# Mutational analysis of a minibinder against a BP74 N-terminal domain-containing protein

The target was a BP74 N-terminal domain-containing protein from Pseudomonadota.

Target sequence: MSKEYRGVSERGDFHEALQAAIATAKESLPSSLVGWELVSVRGENGGFIQVNSLEVLIRVTSPEIEASEVAYFEVIDSSNKPFIIMLVEAEKIAHARKVINGTEKSKVHVQGLIVKSAESYNPNWSFHLEPSSIGFFEFAIEVCDAAASLVEEDLDSVGGAFLPGNHWCPWSSKLVREVQE

Starting binder sequence: SEKEELIKQMKEILRKYDEGKLTYDEYQRIPVKVRKFLDENYGLPYLFPAYSIDQYMEVLKIYLAFLQ

The predicted pose of the binder on its target:
């Protein structure tokens, strides 16, 4: 997710226009630190009325912008019991939506790192997937394959010979639908 | 014995696979049992790569030959 902010100088001054854009971003965001990237610079100079304008457009990032982009998805595997994942990256959210609508047909299965604690958005299970670890795969090695019910049954063993590194790649997993938390 | 029971289970899984009757639910507990047994009894913690049930059946034949 990107948020764009515009700043203008009536003196053709780039620094003045940039600082105006940054100030606007800071007024609309509670964070004291914002990242920015230049998108465009546009200007006009001259004419009968002596225009001297410079417009700067920046794309901003902040904790608030990144935190506001989360989405939840229902996953079903051979356990036939809903497993909810939280995606916290725009690219992964878009990928999940493509899997659900059928435009992504290869990397359709869900993998990630098991956290051995419950999450409120995943109430059916005693564990969840660490949101930033979640990825999608077409094929994965059998050593990380297990149904969610087997993971729940043997959760204490996860990270040893069973699911080394807490890495879980259920081959039968299917993204079913996007859900609301 | 635990070994003899595991061999019996491995053979049954291979038989069902050859008959086209093996389901995922029947399959899924076998790789974990085999891996735990080989690690605990022979110190063999690594697995041959398999990326499908078909590929795993070839791996299972190798382990079965080793255990017999």
């Amino acid at each position: 997710m990107s948020k764009e902010y515009r700043g203008v100088s009536e003196r053709g001054d780039f620094h003045e226009a940039l600082q105006a854009a940054i100030a606007t971003a800071k007024e609309s965001l509670p964070s004291s630190l914002v990242g920015w990237e230049l998108v465009s610079v546009r200007g006009e100079n001259g004419g009968f009325i002596q225009v001297n304008s410079l417009e700067v457009l920046i794309r901003v990032t902040s904790p608030e912008i990144e935190a506001s982009e989360v989405a939840y998805f229902e996953v079903i595997d051979s356990s036939n019991k809903p497993f909810i994942i939280m995606l916290v990256e725009a690219e992964k959210i878009a990928h999940a939506r493509k899997v659900i609508n059928g435009t992504e047909k290869s990397k359709v299965h869900v993998q990630g790192l098991i956290v051995k604690s419950a999450e409120s958005y995943n109430p059916n299970w005693s564990f969840h997937l660490e949101p930033s670890s979640i990825g999608f795969f077409e094929f994965a090695i059998e050593v990380c394959d297990a149904a969610a019910s087997l993971v729940e049954e043997d959760l204490d063993s996860v990270g040893g010979a069973f699911l080394p590194g807490n890495h879980w790649c259920p081959w039968s997993s299917k993204l079913v639908r996007e859900v609301q938390e | 014995s635990e070994k003899e029971e595991l061999i019996k289970q491995m053979k049954e899984i291979l038989r069902k696979y050859d008959e086209g009757k093996l389901t995922y639910d029947e399959y899924q507990r076998i790789p974990v049992k085999v891996r735990k047994f080989l690690d605990e009894n022979y110190g063999l913690p690594y697995l041959f790569p398999a990326y499908s049930i078909d590929q795993y059946m070839e791996v299972l034949k190798i382990y079965l030959a080793f255990l017999q």

All structures and binding effects described here, however plausible, were computed rather than measured.

## Round 1

Pro31, in binder helix 2, only grazed target Glu142 and was mutated to lysine. The predicted effect of Pro31Lys was stronger binding, and the variant became the parent sequence. Lys31 formed a salt bridge with target Asp145 and hydrogen-bonded to the backbones of Glu142 and Asp145, while binder Gln28 gained a hydrogen bond to Asp145. A long, cationic side chain probably suited this acidic patch.

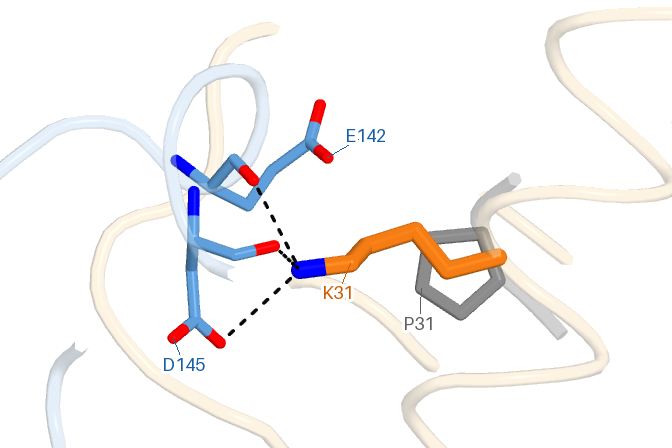
Pro31Lys beside target Glu142 and Asp145, with the old side chain gray, the new one orange and target residues blue. These views use one predicted model apiece and draw its polar contacts as dashes; the discussion ignores those that don't recur across predictions.

## Round 2

Arg29Leu and Arg35Phe in helix 2 were combined with the loop mutations Tyr46Pro and Tyr51Ile. Arg29 had paired with target Glu153; Arg35 had contacted target Ala161, Tyr46 target Val143 and Pro164, and Tyr51 target Ala140 and Ile141. The variant was predicted to bind far less strongly than the parent sequence. No reliable binding mode emerged, and the lost salt bridge could not be separated from altered packing as a cause.

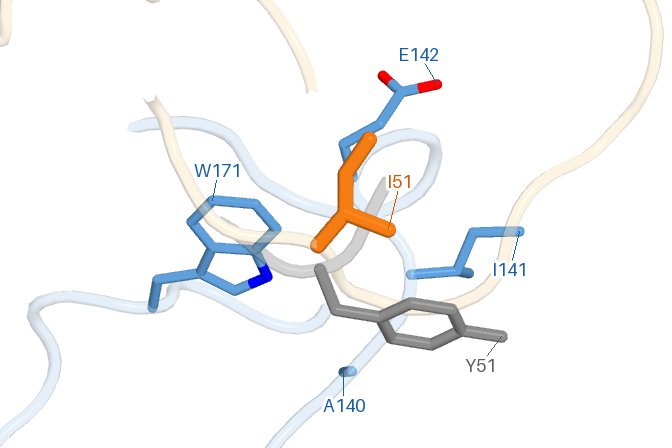
Tyr51Ile, overlaid on the parent pose, near target Ala140 and Ile141.

## Round 3

Tyr24His, Arg29Val, Lys31Glu and Ala50Ser were made together. Tyr24, in helix 2, had hydrogen-bonded to target Asp145 and rested against Ser78 and Ser172. Arg29 and Lys31 had supplied salt bridges, and loop residue Ala50 a backbone hydrogen bond to target Glu142. With these mutations, the binder was expected to bind far worse. Its placement was uncertain, but removing two positive charges and adding a carboxylate near Asp145 plausibly contributed.

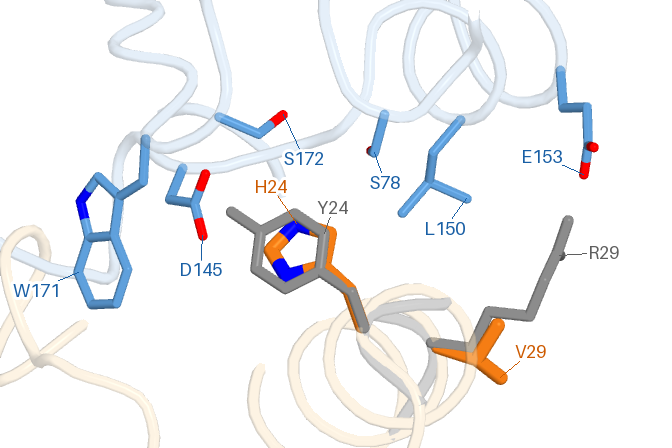
Tyr24His and Arg29Val, overlaid on the parent pose, near target Ser78, Asp145 and Glu153.

## Round 4

Arg35Trp replaced the side chain lying against target Ala161. The prediction marked this variant as probably a worse binder. Trp35 packed against target Glu142 and Val143 instead, which may not have offset the cost of fitting a bulky, uncharged ring beside an acidic residue.

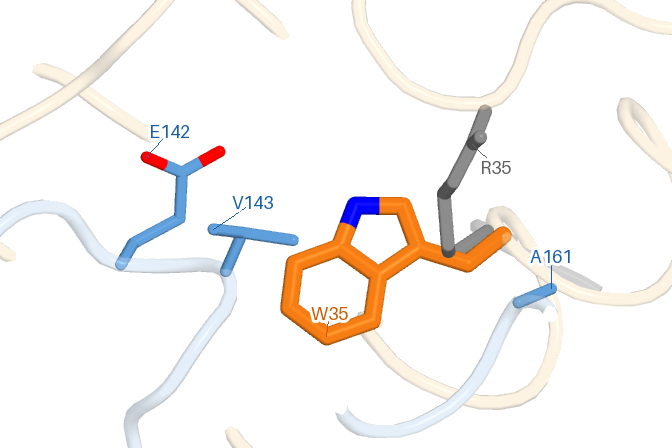
Arg35Trp with target Glu142, Val143 and Ala161.

## Round 5

This round combined Tyr24Asn, Val32Ala, Lys36Arg and Pro49Arg. Tyr24 had bonded to target Asp145, Val32 had contacted target Phe162, Lys36 had engaged target Asp154 and Ser157, and Pro49 had rested on target Ile141. The computed effect was much weaker binding. The complex could not be modelled confidently; smaller side chains at 24 and 32 may have sacrificed packing.

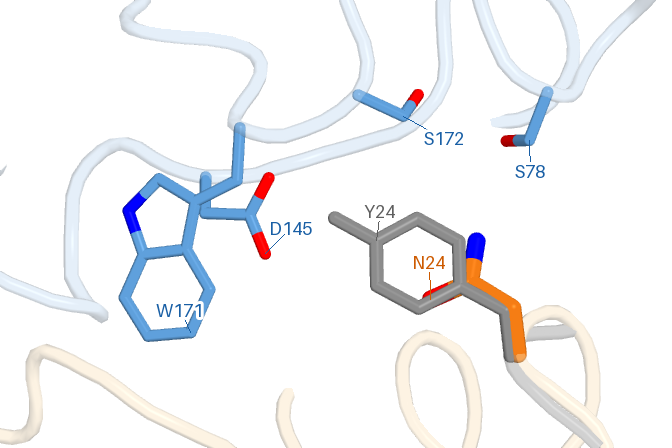
Tyr24Asn, overlaid on the parent pose, near target Ser78, Asp145 and Ser172.

## Round 6

Arg35His, Pro45Ala and Tyr46Gln were introduced together. Arg35 had touched target Ala161 and Tyr46 target Val143 and Pro164, whereas loop residue Pro45 had no persistent contact. The variant was predicted to bind more strongly than the parent sequence and replaced it. His35 only brushed the target, Ala45 made no lasting contact, and Gln46 still touched Val143. Binder Ala50 gained a hydrogen bond to target Glu142, but it had also done so with Arg35Trp, so the contacts did not explain the gain.

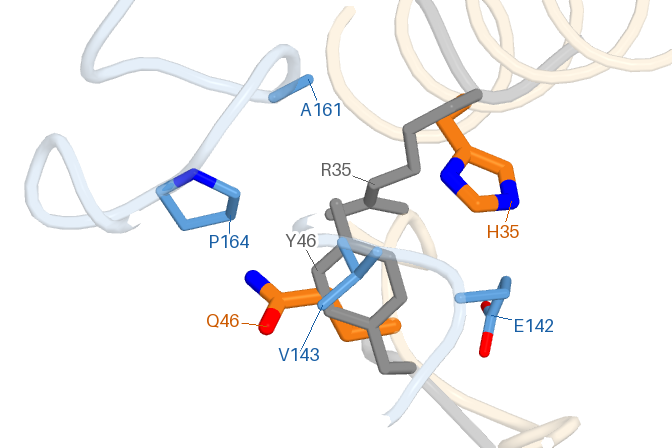
Tyr46Gln and Arg35His with target Glu142, Val143, Ala161 and Pro164.

## Round 7

Tyr24Ser, Lys36Ala, Phe48Met and Tyr51Asp altered residues that had respectively bonded to target Asp145, paired with Asp154, grazed Glu142, and lain against Ala140 and Ile141. Once these were made, the binder was expected to bind much worse. No dependable pose was obtained. Losing both tyrosine rings and a salt bridge offered a plausible explanation.

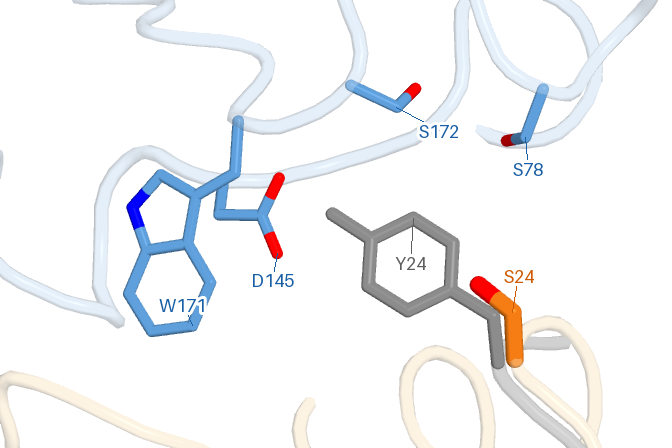
Tyr24Ser, overlaid on the parent pose, near target Ser78, Asp145 and Ser172.

## Round 8

Val32Ile enlarged the helix 2 side chain facing target Phe162. It was predicted to be a roughly neutral change and was not retained. Ile32 kept that contact, and binder Gln28 and Arg29 gained packing against target Leu150. The site apparently tolerated the extra carbon with little benefit.

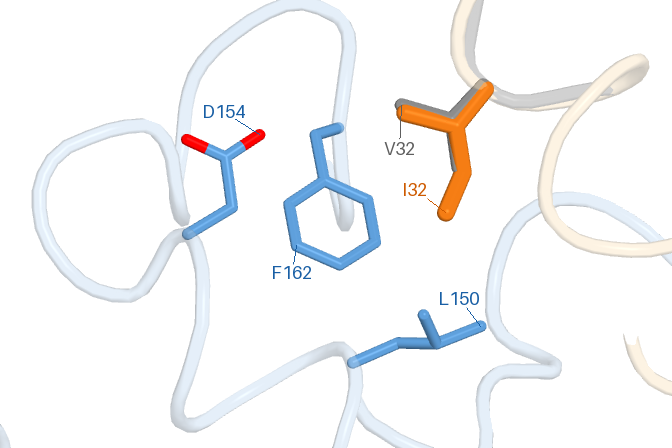
Val32Ile with target Leu150, Asp154 and Phe162.

## Round 9

Gln28Asn shortened a helix 2 residue that had packed against target Ala146 and Ala147 and hydrogen-bonded to Asp145 and the Ala147 backbone. The predicted effect was weaker binding. Asn28 kept the backbone bond and touched target Ala146 and Leu150, but lost the bond to Asp145. Glutamine's extra length was probably needed to reach both partners.

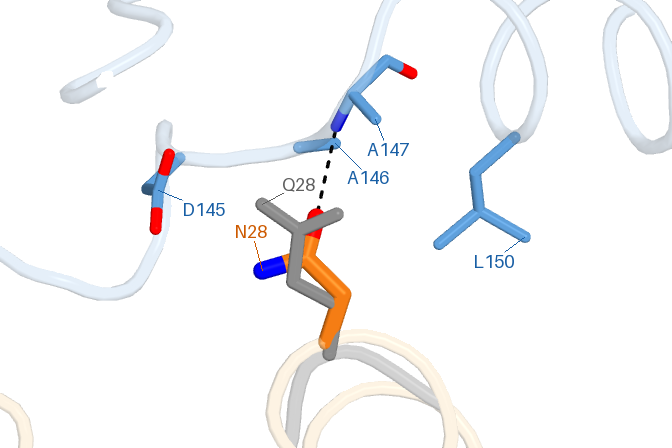
Gln28Asn with target Asp145, Ala146, Ala147 and Leu150.

## Round 10

Lys36Phe replaced the helix 2 lysine that had formed a salt bridge with target Asp154 and a hydrogen bond with Ser157. The variant was computed to bind far less strongly than the parent sequence. Its pose was unresolved, but phenylalanine can form neither interaction, suggesting that this polar contact was an important anchor.

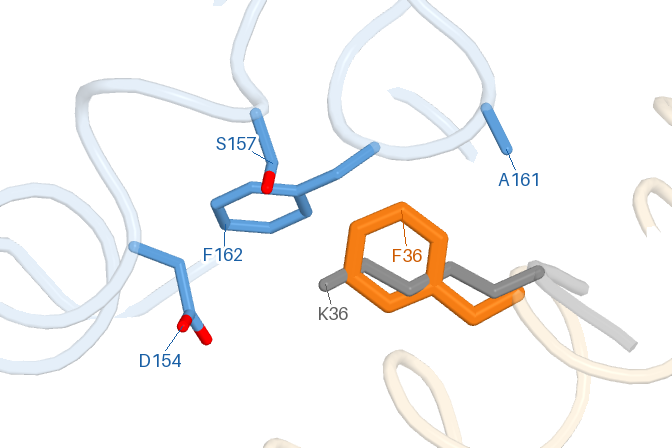
Lys36Phe with target Asp154, Ser157, Ala161 and Phe162.

## Round 11

Arg29Phe, Gln46Trp, Pro49Lys and Ala50Asn changed the partners of target Glu153, Val143, Ile141 and Glu142, respectively. With all four in place, the binder was expected to bind far worse. It could not be positioned reliably. The lost salt bridge and crowding of the backbone contact at position 50 were both possible causes.

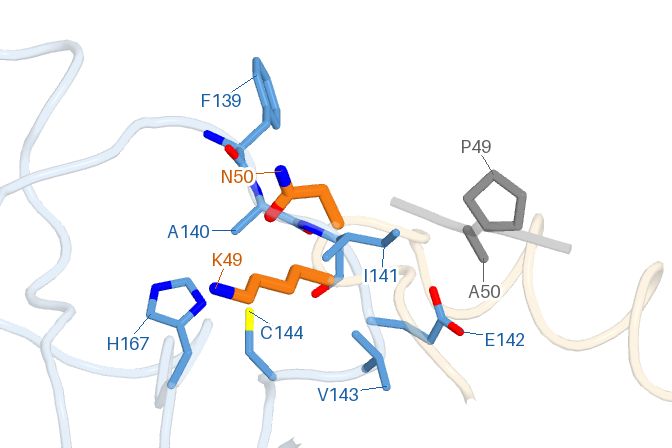
Ala50Asn and Pro49Lys, overlaid on the parent pose, near target Ile141, Glu142 and Val143.

## Round 12

Asp25Glu lengthened a helix 2 residue with no persistent target contact. The prediction indicated an essentially neutral change, and the parent sequence was kept. Glu25 likewise found no partner and preserved the charge, which probably explained the tolerance.

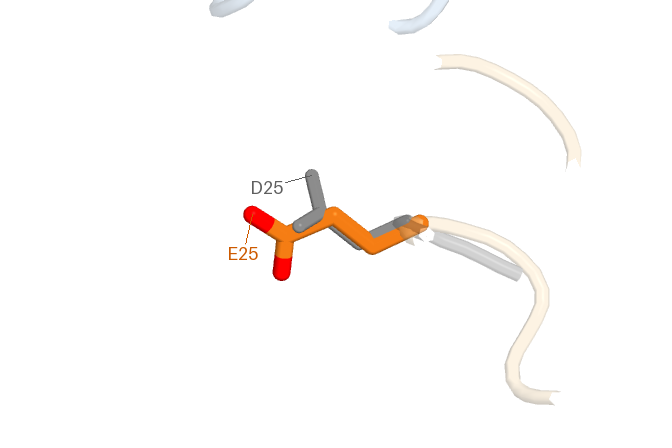
Asp25Glu, with no target residue close enough to be drawn.

## Round 13

Asp25Glu and Val32Ile were combined with the C-terminal mutation Gln68Glu. Of the original residues, only Val32 had consistently touched the target, at Phe162. Predicted binding became neither clearly stronger nor weaker, and the variant was set aside. The packing against target Leu150 seen in round 8 reappeared, while binder Lys36 lost its hydrogen bond to target Ser157. These shifts were presumably minor or offsetting.

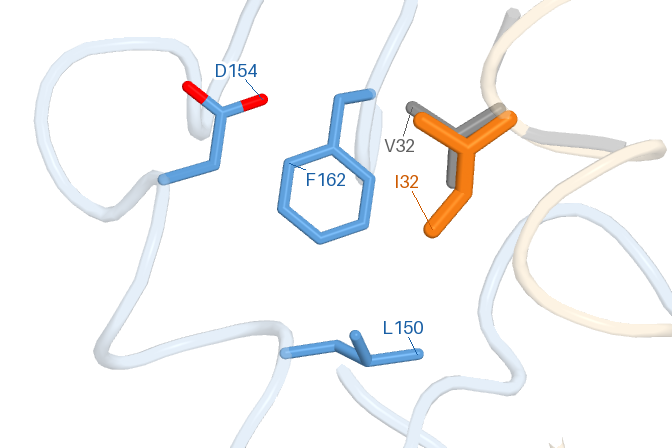
Val32Ile beside target Leu150, Asp154 and Phe162.

## Round 14

Asp25Glu, Tyr27Phe, Val32Ile and Gln55Glu were made together. Tyr27, in helix 2, had lain against target Trp171 and Val32 against target Phe162; Asp25 and helix 3 residue Gln55 had no lasting contacts. The variant was predicted to bind more strongly than the parent sequence, and all four mutations were carried forward.

Phe27 and Ile32 kept their partners. Binder Tyr24 gained contact with target Trp171, and Gln28 and Arg29 with target Leu150, while Gln46 left target Val143. Because Asp25Glu and Val32Ile had been neutral, better aromatic packing around Trp171 was a candidate explanation, although Tyr27Phe was never separated from Gln55Glu.

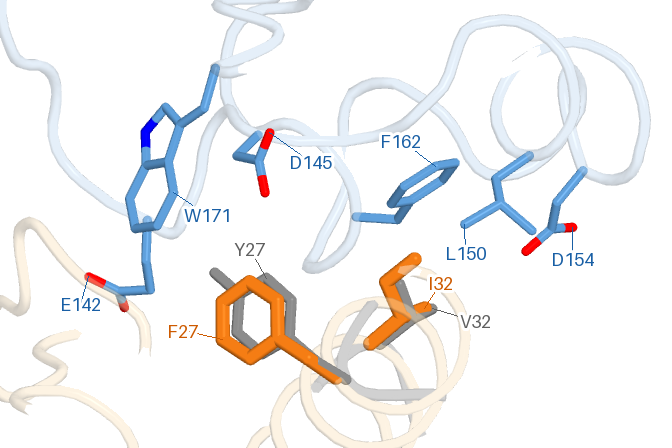
Val32Ile and Tyr27Phe with target Leu150, Phe162 and Trp171.

## Round 15

Tyr24Asp, Ile32Tyr, His35Leu and Phe48Tyr were combined. Tyr24 had bonded to target Asp145 and Ile32 had contacted target Phe162, while His35 and, marginally, Phe48 had touched target Glu142. The prediction marked the variant as a much worse binder. No trustworthy complex resulted; repulsion between Asp24 and target Asp145, or crowding at position 32, may have contributed.

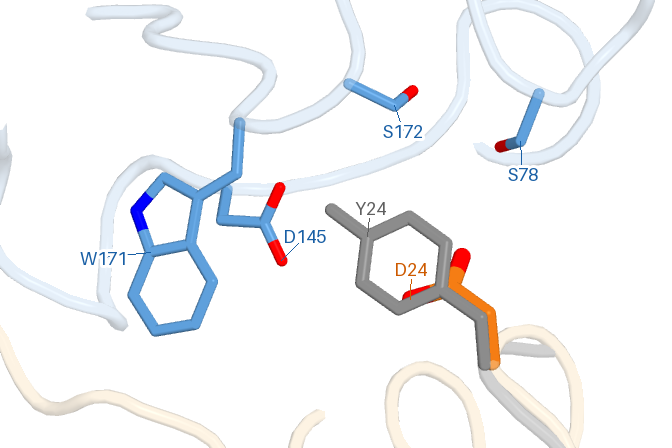
Tyr24Asp, overlaid on the parent pose, near target Ser78, Asp145 and Trp171.

## Round 16

Gln28Thr and Lys31His changed two hydrogen-bond partners of target Asp145, and Asp54Glu a helix 3 residue without a stable contact. The expected effect was far weaker binding. The binding mode was uncertain, but the shorter side chains at 28 and 31 probably could not maintain the network around Asp145.

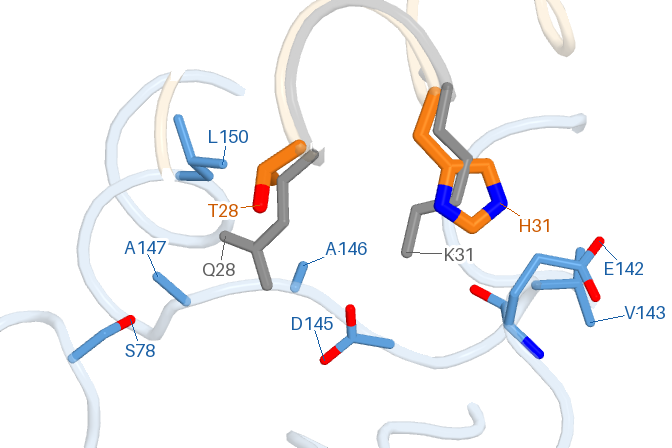
Gln28Thr and Lys31His, overlaid on the parent pose, near target Glu142, Asp145 and Ala147.

## Final design and target preferences

The best design came from round 14 and was predicted to bind far better than the starting sequence, with a confidently modelled interface. It carried Asp25Glu, Tyr27Phe, Pro31Lys, Val32Ile, Arg35His, Pro45Ala, Tyr46Gln and Gln55Glu.

Final binder sequence: SEKEELIKQMKEILRKYDEGKLTYEEFQRIKIKVHKFLDENYGLAQLFPAYSIDEYMEVLKIYLAFLQ

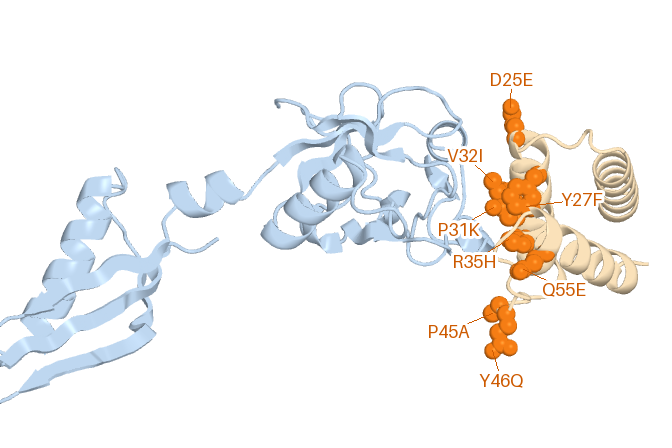
The final complex, with the target pale blue, the binder pale orange and side chains differing from the start as orange spheres.

The predictions favored a helix presenting long, polar side chains to the target's acidic surface. Single mutations supported lysine at 31 and glutamine at 28, both engaging target Asp145, and lysine at 36 opposite target Asp154. Arg29, facing target Glu153, and Tyr24, bonding to Asp145, also appeared important but were changed only in combinations.

Around these anchors, the favored designs placed an aromatic ring at 27 against target Trp171, valine or isoleucine at 32 against target Phe162, and the Pro49–Ala50–Tyr51 loop along target Ala140 to Glu142. Position 35 accommodated histidine, whereas tryptophan was disfavored. The predictions also argued against shortening Gln28, trading salt bridges for hydrophobic side chains and, less certainly, placing acidic residues near target Asp145.